User: The target is a DUF3577 domain-containing protein from Gammaproteobacteria: MNPTFDETTYFDLHITGLGYLNRIREVKLKKGESFLACDIAALNGPTDCAEYRRFDVRVTGEDAQVLVRRCARAVELDRKVLVGFRLGDPWVDTFTYSKGINQGQLGVSFKARLLLLNWIKIDGVLVHKREPSNQDSLKSEATTQPVNAAPPSPEEDFAF

The starting design is an 87-residue minibinder: GPRSRRLRRYYRYMSGYSPAQVRLIFRMMTAPLTANERIVIRAFRRAEERPDRDDDDVRDAYYQLEDALEAGASEAELRALVRELLN

Predicted structure:
Amino acid sequence: MNPTFDETTYFDLHITGLGYLNRIREVKLKKGESFLACDIAALNGPTDCAEYRRFDVRVTGEDAQVLVRRCARAVELDRKVLVGFRLGDPWVDTFTYSKGINQGQLGVSFKARLLLLNWIKIDGVLVHKREPSNQDSLKSEATTQPVNAAPPSPEEDFAF
Amino acid sequence: GPRSRRLRRYYRYMSGYSPAQVRLIFRMMTAPLTANERIVIRAFRRAEERPDRDDDDVRDAYYQLEDALEAGASEAELRALVRELLN
């Protein structure tokens, strides 16, 4: 019996890494529903010859949605937003270019779900770091406040 | 100096990364966006704001402009491509 599974259980097919976050948008579905999406240009390869692997992701983690929305202003201002991420359920879509020098050619899109953001930097400044679950540590020292505890964040509608 | 303090902060929270990875990240984050990068970013932002924009047009533009940028296309080439893909 696995306590981490819910009624609609999933296998863990994850990609972890870091990359630039951009193109934050709401994607409308035909029935009026929408979901939050963004692009991640993930770093791939050796550090002296790194390349980008681009993902078009649906932001499904609840905390991740809040954090991505908080990055929207920075992206609008052309600031560099770098994130440590975990993606899940990757798949490949294909399409045919309708315009441009590649018109008529087959294109490839890497898709995934953005499950969580481990950290966020904006123009080199750390604005968010996910606390690992220290439940064991907190349970053993429940009355002790950490000296360097982050100040309480404002409510979830704040931009970074 | 200030550059050394910024690198030390990067190292502290990047404990799962090698020194070479940290140095690359630091260089990437401190480099300003190029004029060509700004052309591409602003073209996408304007396209996403249009209420009549076809999702296929945005997809086409995204991949072609990003590939051109990575391939070192000139400013003139990028602006021409933006006009073709997003007009």
């Amino acid at each position: 019996m696995n306590p981490t599974f819910d009624e609609t259980t999933y296998f863990d097919l994850h990609i972890t890494g870091l990359g630039y976050l951009n193109r934050i948008r709401e994607v409308k579905l035909k029935k009026g529903e929408s979901f939050l999406a963004c692009d991640i240009a993930a770093l791939n390869g050796p550090t002296d010859c790194a390349e980008y692997r681009r993902f078009d992701v649906r932001v499904t983690g609840e905390d991740a949605q809040v954090l991505v929305r908080r990055c929207a202003r920075a992206v609008e201002l052309d600031r560099k937003v770098l994130v440590g991420f975990r993606l899940g359920d990757p798949w490949v879509d294909t399409f045919t270019y309708s315009k441009g020098i590649n018109q008529g050619q087959l294109g490839v899109s890497f898709k995934a779900r953005l499950l969580l953001l481990n950290w966020i930097k904006i123009d080199g400044v750390l604005v968010h770091k996910r606390e690992p679950s220290n439940q064991d540590s907190l349970k053993s020292e429940a009355t002790t406040q950490p000296v360097n505890a982050a100040p309480p964040s404002p409510e979830e509608d704040f931009a970074f | 100096g200030p550059r050394s303090r910024r690198l030390r902060r990067y190292y502290r929270y990047m404990s799962g990364y090698s020194p070479a990875q940290v140095r690359l990240i630091f260089r990437m984050m401190t480099a300003p966006l190029t004029a060509n990068e700004r052309i591409v970013i602003r073209a996408f932002r304007r396209a996403e704001e249009r209420p009549d924009r076809d999702d296929d047009d945005v997809r086409d533009a995204y991949y072609q402009l990003e590939d051109a940028l990575e391939a070192g296309a000139s400013e003139a080439e990028l602006r021409a491509l933006v006009r073709e893909l997003l007009n």

Where does it sit?

Model: Its first two helices lie against target L18, Y20, W119 and K121. Helix 3 meets target D78, and helix 4 runs past target R54, F95 and Y97. All structures and binding outcomes here are predictions, with no measurements behind them.

User: The start is our first reference. Binder Y13, in helix 1, rests on target L126. Judge Y13E: does binding drop?

Model: No, predicted binding climbs sharply, and this mutant becomes the reference. E13 still touches target L126 and adds a salt bridge to K121. That pairing of opposite charges probably explains the gain.

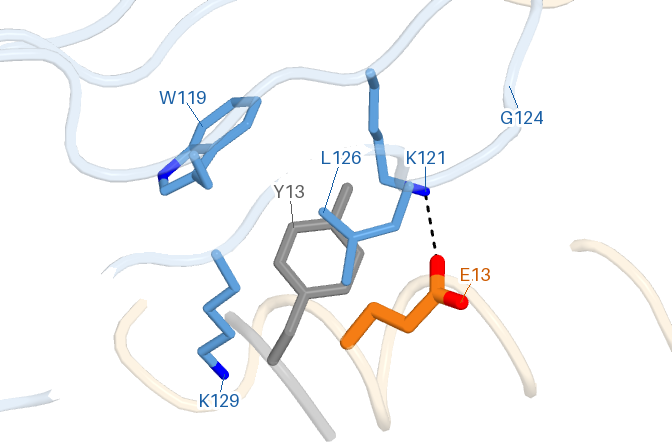
Y13E near target K121 and L126, with the old side chain gray, the new one orange and target residues blue. Here and below, any dashes link polar atoms that lie close in one sampled model; a bond that most other predictions lack is treated as absent in the text.

User: Binder R42, in helix 3, pairs with target D78, while binder R59, in helix 4, touches target F95. Characterise R42K+R59W.

Model: Severely impaired binding is predicted, so the reference stays. The mutant cannot be placed reliably on the target, leaving its contacts unknown and neither change singled out.

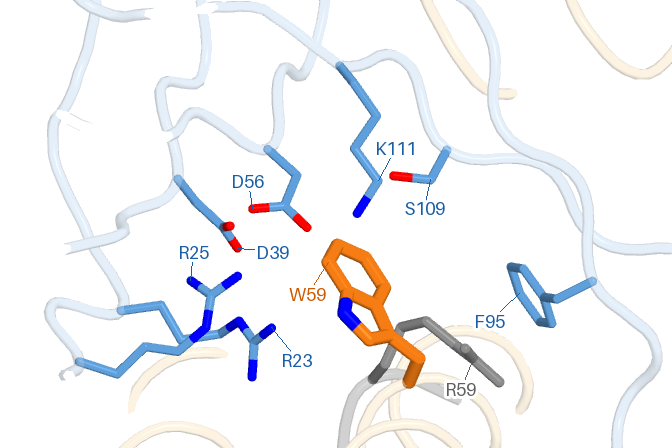
R59W with target R23, D56 and F95.

User: Binder E66, in helix 4, lies against target R54. Does E66H weaken the interaction?

Model: No, the modelled interaction is essentially unaffected, and the reference keeps E66. Histidine holds the contact and adds a hydrogen bond to target R54, but binder D67 loses its salt bridge there. The effects may cancel.

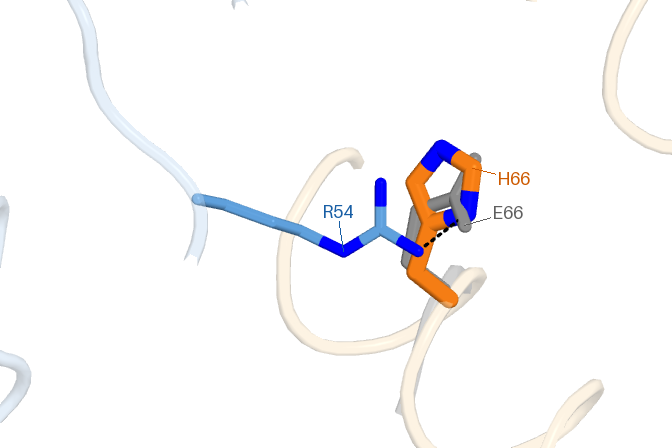
E66H beside target R54.

User: Binder loop residue M14 touches target W119 and K121. Binder Y63, in helix 4, contacts target F95 and Y97 and hydrogen-bonds to S109. Does M14F+Y63H undermine what the reference does well?

Model: Yes, it undermines predicted binding and is set aside. Both new rings keep the old neighbours, but H63 lacks the bond to target S109. Histidine's shorter reach may matter, though M14F could contribute.

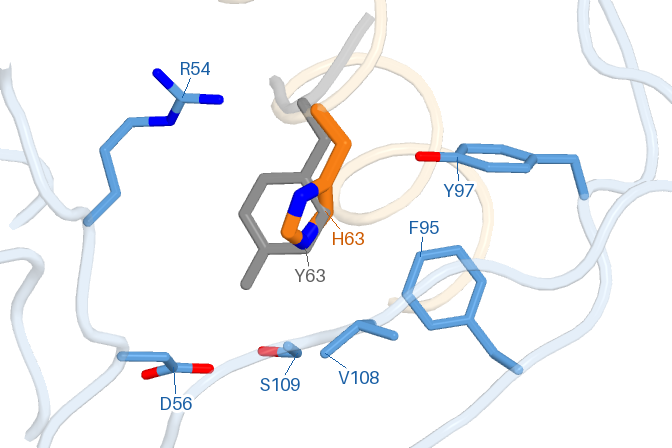
Y63H among target F95, Y97 and S109.

User: Binder E13 pairs with target K121, while binder loop residue R53 has no lasting target contact. Judge E13W+R53N: does binding drop?

Model: Yes, computed binding drops steeply, and neither change is kept. W13 touches target W119, K121 and L126 without the salt bridge, and binder Y10 and M14 lose contacts on that patch. N53 stays unengaged. The bulky ring may displace its neighbours, but its effect is not isolated.

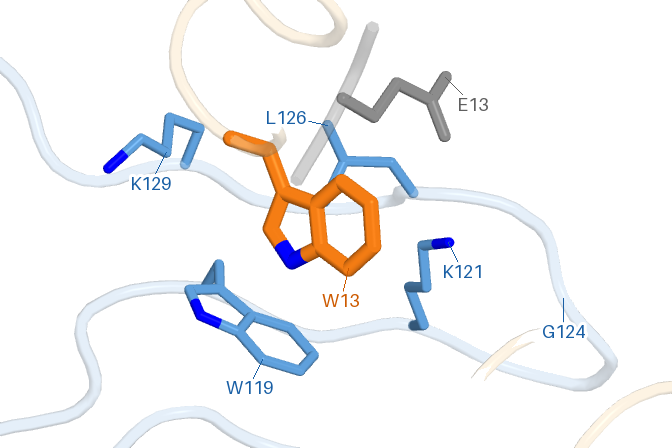
E13W near target W119, K121 and L126.

User: Binder R59 touches target F95, and binder E66 touches target R54. Characterise R59P+E66I.

Model: Greatly impaired binding is expected, so the reference stands. The binder shifts, and neither new residue holds a target contact. Proline plausibly distorts helix 4, although isoleucine may share the blame.

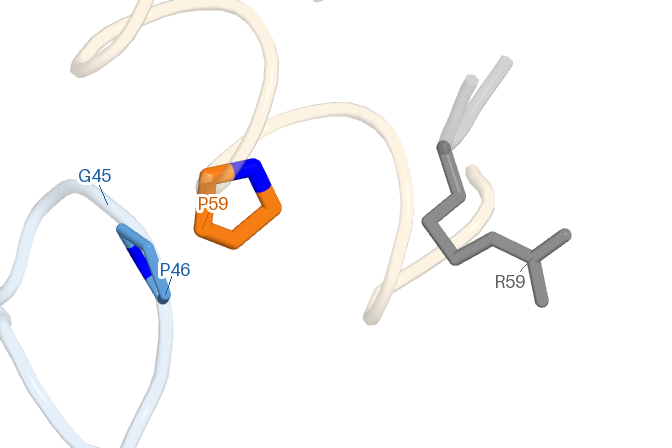
R59P with target G45 and P46, the old binder laid onto the new pose.

User: Binder Y63 meets target F95, Y97 and S109. Its neighbour Q64 touches target Y97 and hydrogen-bonds to the backbone of K99, I101 and N102. Does Y63S+Q64N weaken the interaction?

Model: Yes, it weakens the predicted interaction and is dropped. N64 preserves those backbone bonds, but S63 reaches only target Y97, and binder D57 and D67 lose salt bridges. Removing the aromatic ring is a likely but unproven cause.

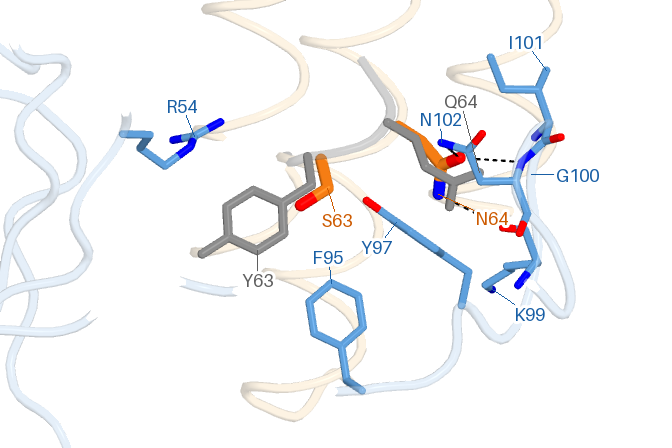
Y63S+Q64N near target F95, Y97 and N102.

User: Binder R59 leans on target F95. Does R59M alone undermine the reference?

Model: Yes, modelled binding suffers, so arginine stays. Methionine still touches target F95, suggesting that this contact alone is not enough. Binder D57 also loses its salt bridge to target K99, so the cost may be indirect.

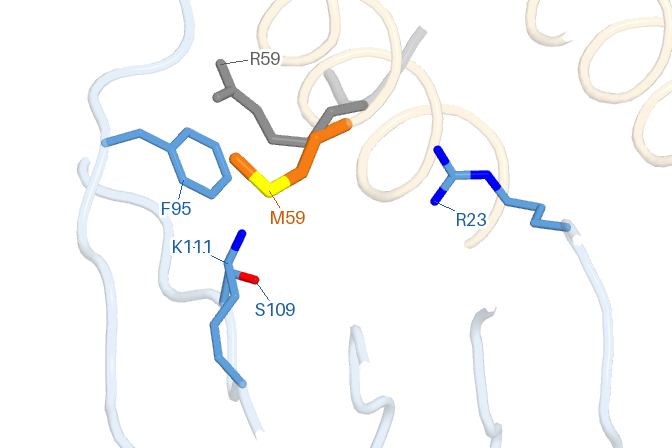
R59M near target R23 and F95.

User: Binder V22, in helix 2, has no consistent target contact, and binder V58, in helix 4, grazes target R23. Judge V22I+V58I: does binding drop?

Model: No, predicted binding holds steady, and the reference is unchanged. I22 remains out of contact and I58 only brushes target R23, probably too peripheral for an extra carbon to matter.

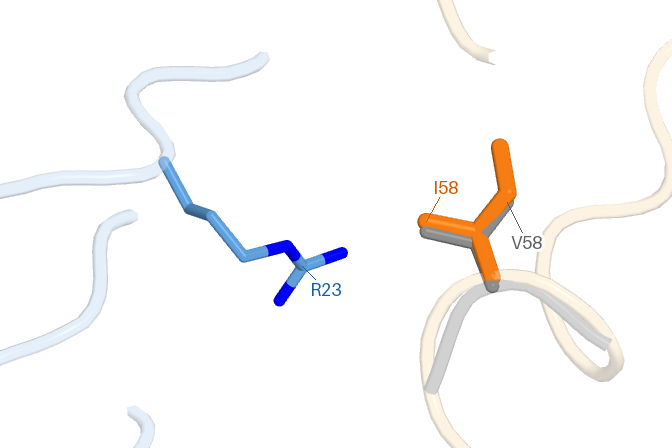
V58I beside target R23.

User: Binder R59 contacts target F95. Binder Y62, also in helix 4, hydrogen-bonds to target N22 and touches R23, D39 and R54. Characterise R59Q+Y62H.

Model: Impaired binding is predicted, and the pair is left behind. Q59 leaves target F95 and makes only glancing contacts, while H62 touches target R23 and hydrogen-bonds to D39. Reduced packing at either position could be responsible.

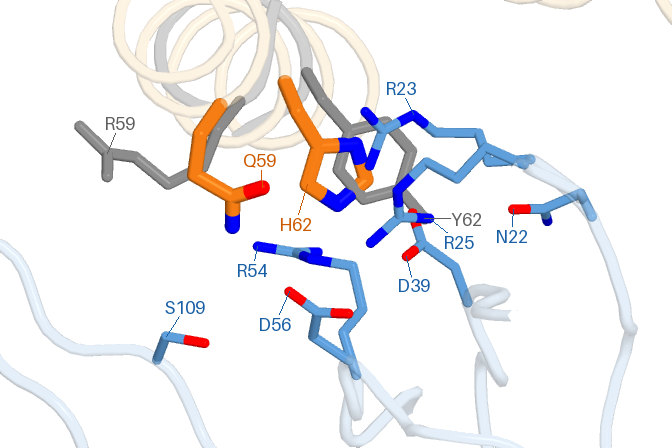
R59Q+Y62H among target N22, R23, D39 and R54.

User: Binder M28, in helix 2, nestles against target Y20, L43 and Y52, with a backbone hydrogen bond to K80. Does M28Y weaken the interaction?

Model: Yes, the computed interaction weakens, so methionine stays. Tyrosine keeps the other contacts but loses target Y52. A flexible chain probably fits this hydrophobic patch better than a rigid ring.

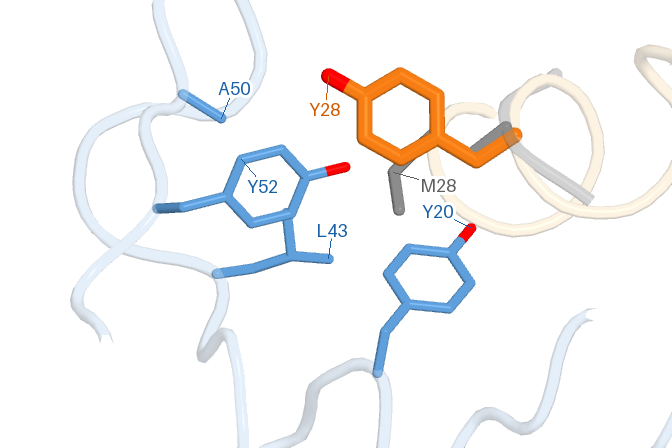
M28Y against target Y20, L43 and Y52.

User: Binder L24, in helix 2, skims target T47 and A50, and binder R59 meets target F95. Does L24I+R59Y undermine the reference?

Model: Yes, predicted binding falls a long way, and neither change carries forward. I24 grazes target T47, while Y59 touches target D56, F95 and S109, hydrogen-bonding to the last. These contacts do not explain the loss.

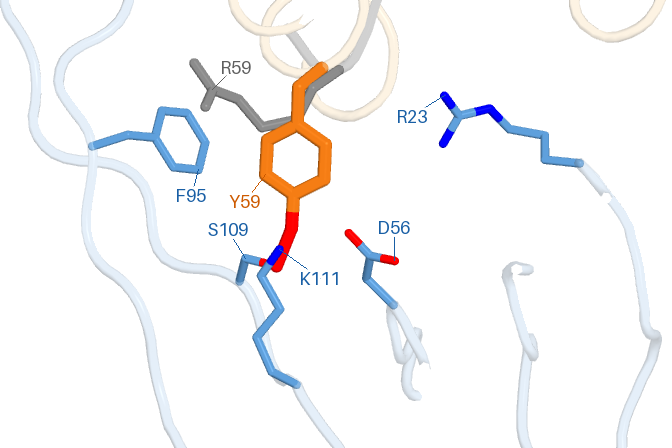
R59Y near target D56, F95 and S109.

User: Binder loop residue L33 touches target K80, while binder E49, in helix 3, has no regular target partner. Judge L33Y+E49R: does binding drop?

Model: No, modelled binding climbs, making this the reference. Y33 lies against target D78 and K80 and hydrogen-bonds to the D78 backbone, while R49 stays unengaged. That bond may help offset salt bridges lost by binder E48 and E70, but neither change can be credited alone.

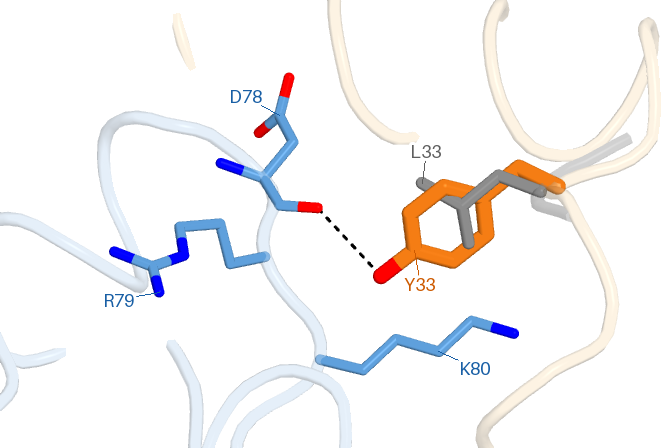
L33Y beside target D78, R79 and K80.

User: Binder E70, in helix 4, now just brushes target Y52. Characterise E70L.

Model: Essentially unchanged binding is expected, and E70 stays. Leucine finds no lasting contact, while binder E66 gains a salt bridge to target R54. Position 70 seems to contribute little.

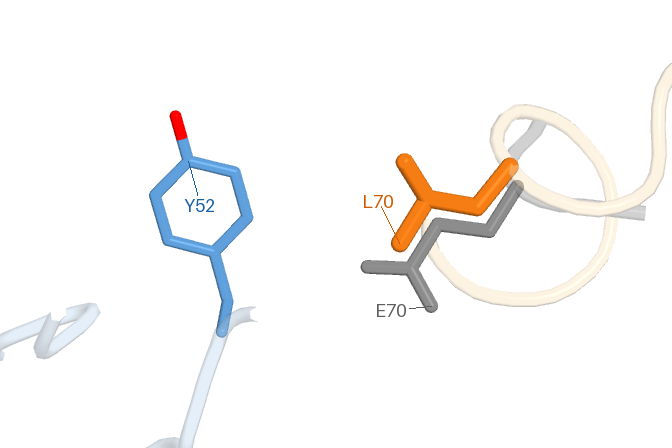
E70L near target Y52.

User: Binder F44, in helix 3, makes no sustained target contact. Does F44Q weaken the interaction?

Model: No, the predicted interaction tightens, and this mutant becomes the reference. Q44 only grazes target N22, but binder Y62 now rests against that residue and hydrogen-bonds to it. The benefit may come through this neighbour.

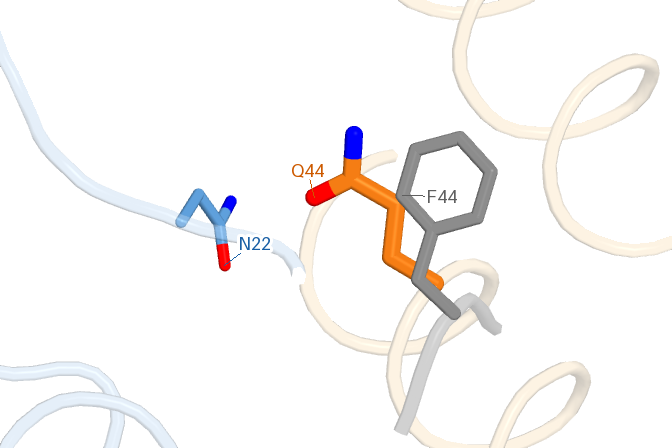
F44Q beside target N22.

User: Binder E13 still pairs with target K121 and touches L126. Does E13L undermine the reference?

Model: Yes, it undermines computed binding, so glutamate stays. Leucine keeps the contact with target L126 but cannot form the salt bridge, supporting the idea that charge matters here.

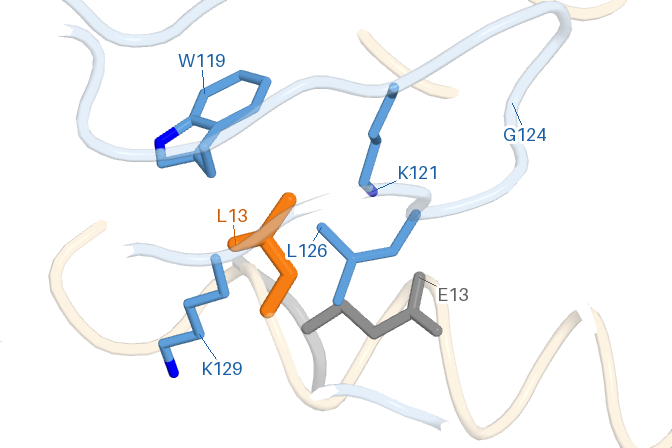
E13L near target K121 and L126.

User: Binder E84, in helix 5, touches target G100. Judge E84N: does binding drop?

Model: No, predicted binding holds steady, and the reference stands. N84 adds a hydrogen bond to the backbone of target G100, while binder R45 and Y62 lose theirs to target N22, perhaps an even trade.

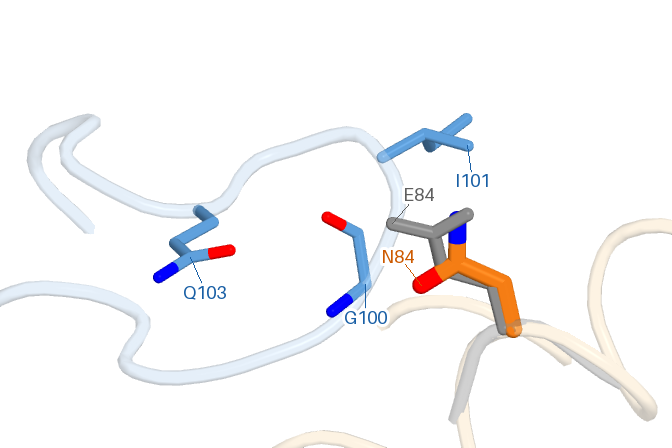
E84N near target G100 and I101.

User: Which design ranks best overall?

Model: Y13E+L33Y+F44Q+E49R, with a confidently modelled interface and predicted binding far above the start: GPRSRRLRRYYREMSGYSPAQVRLIFRMMTAPYTANERIVIRAQRRAERRPDRDDDDVRDAYYQLEDALEAGASEAELRALVRELLN

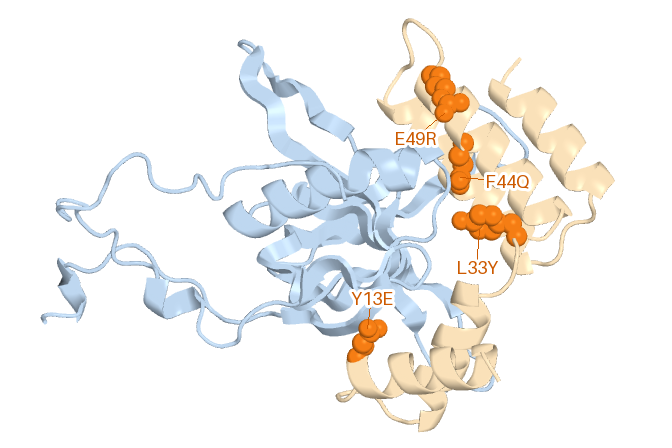
The final complex, with the target pale blue, the binder pale orange and side chains differing from the start as orange spheres.

User: What does this target want from a binder?

Model: The predictions favor an acidic side chain at binder position 13, facing target K121, and flexible methionine at 28, against target Y20, L43 and Y52. On binder helix 4, they favor arginine at 59 and, judging from paired changes, tyrosines at 62 and 63 that combine packing with hydrogen bonds. They also favor polar glutamine at binder position 44, and tyrosine at 33 together with arginine at 49.

Binder positions 22, 58, 70 and 84 tolerate the changes tried, as does 66 with histidine, without predicted gain. The predictions argue against hydrophobic residues at binder position 13, tyrosine at 28, smaller side chains at 62 or 63, and replacing R59, even with a residue that makes more contacts.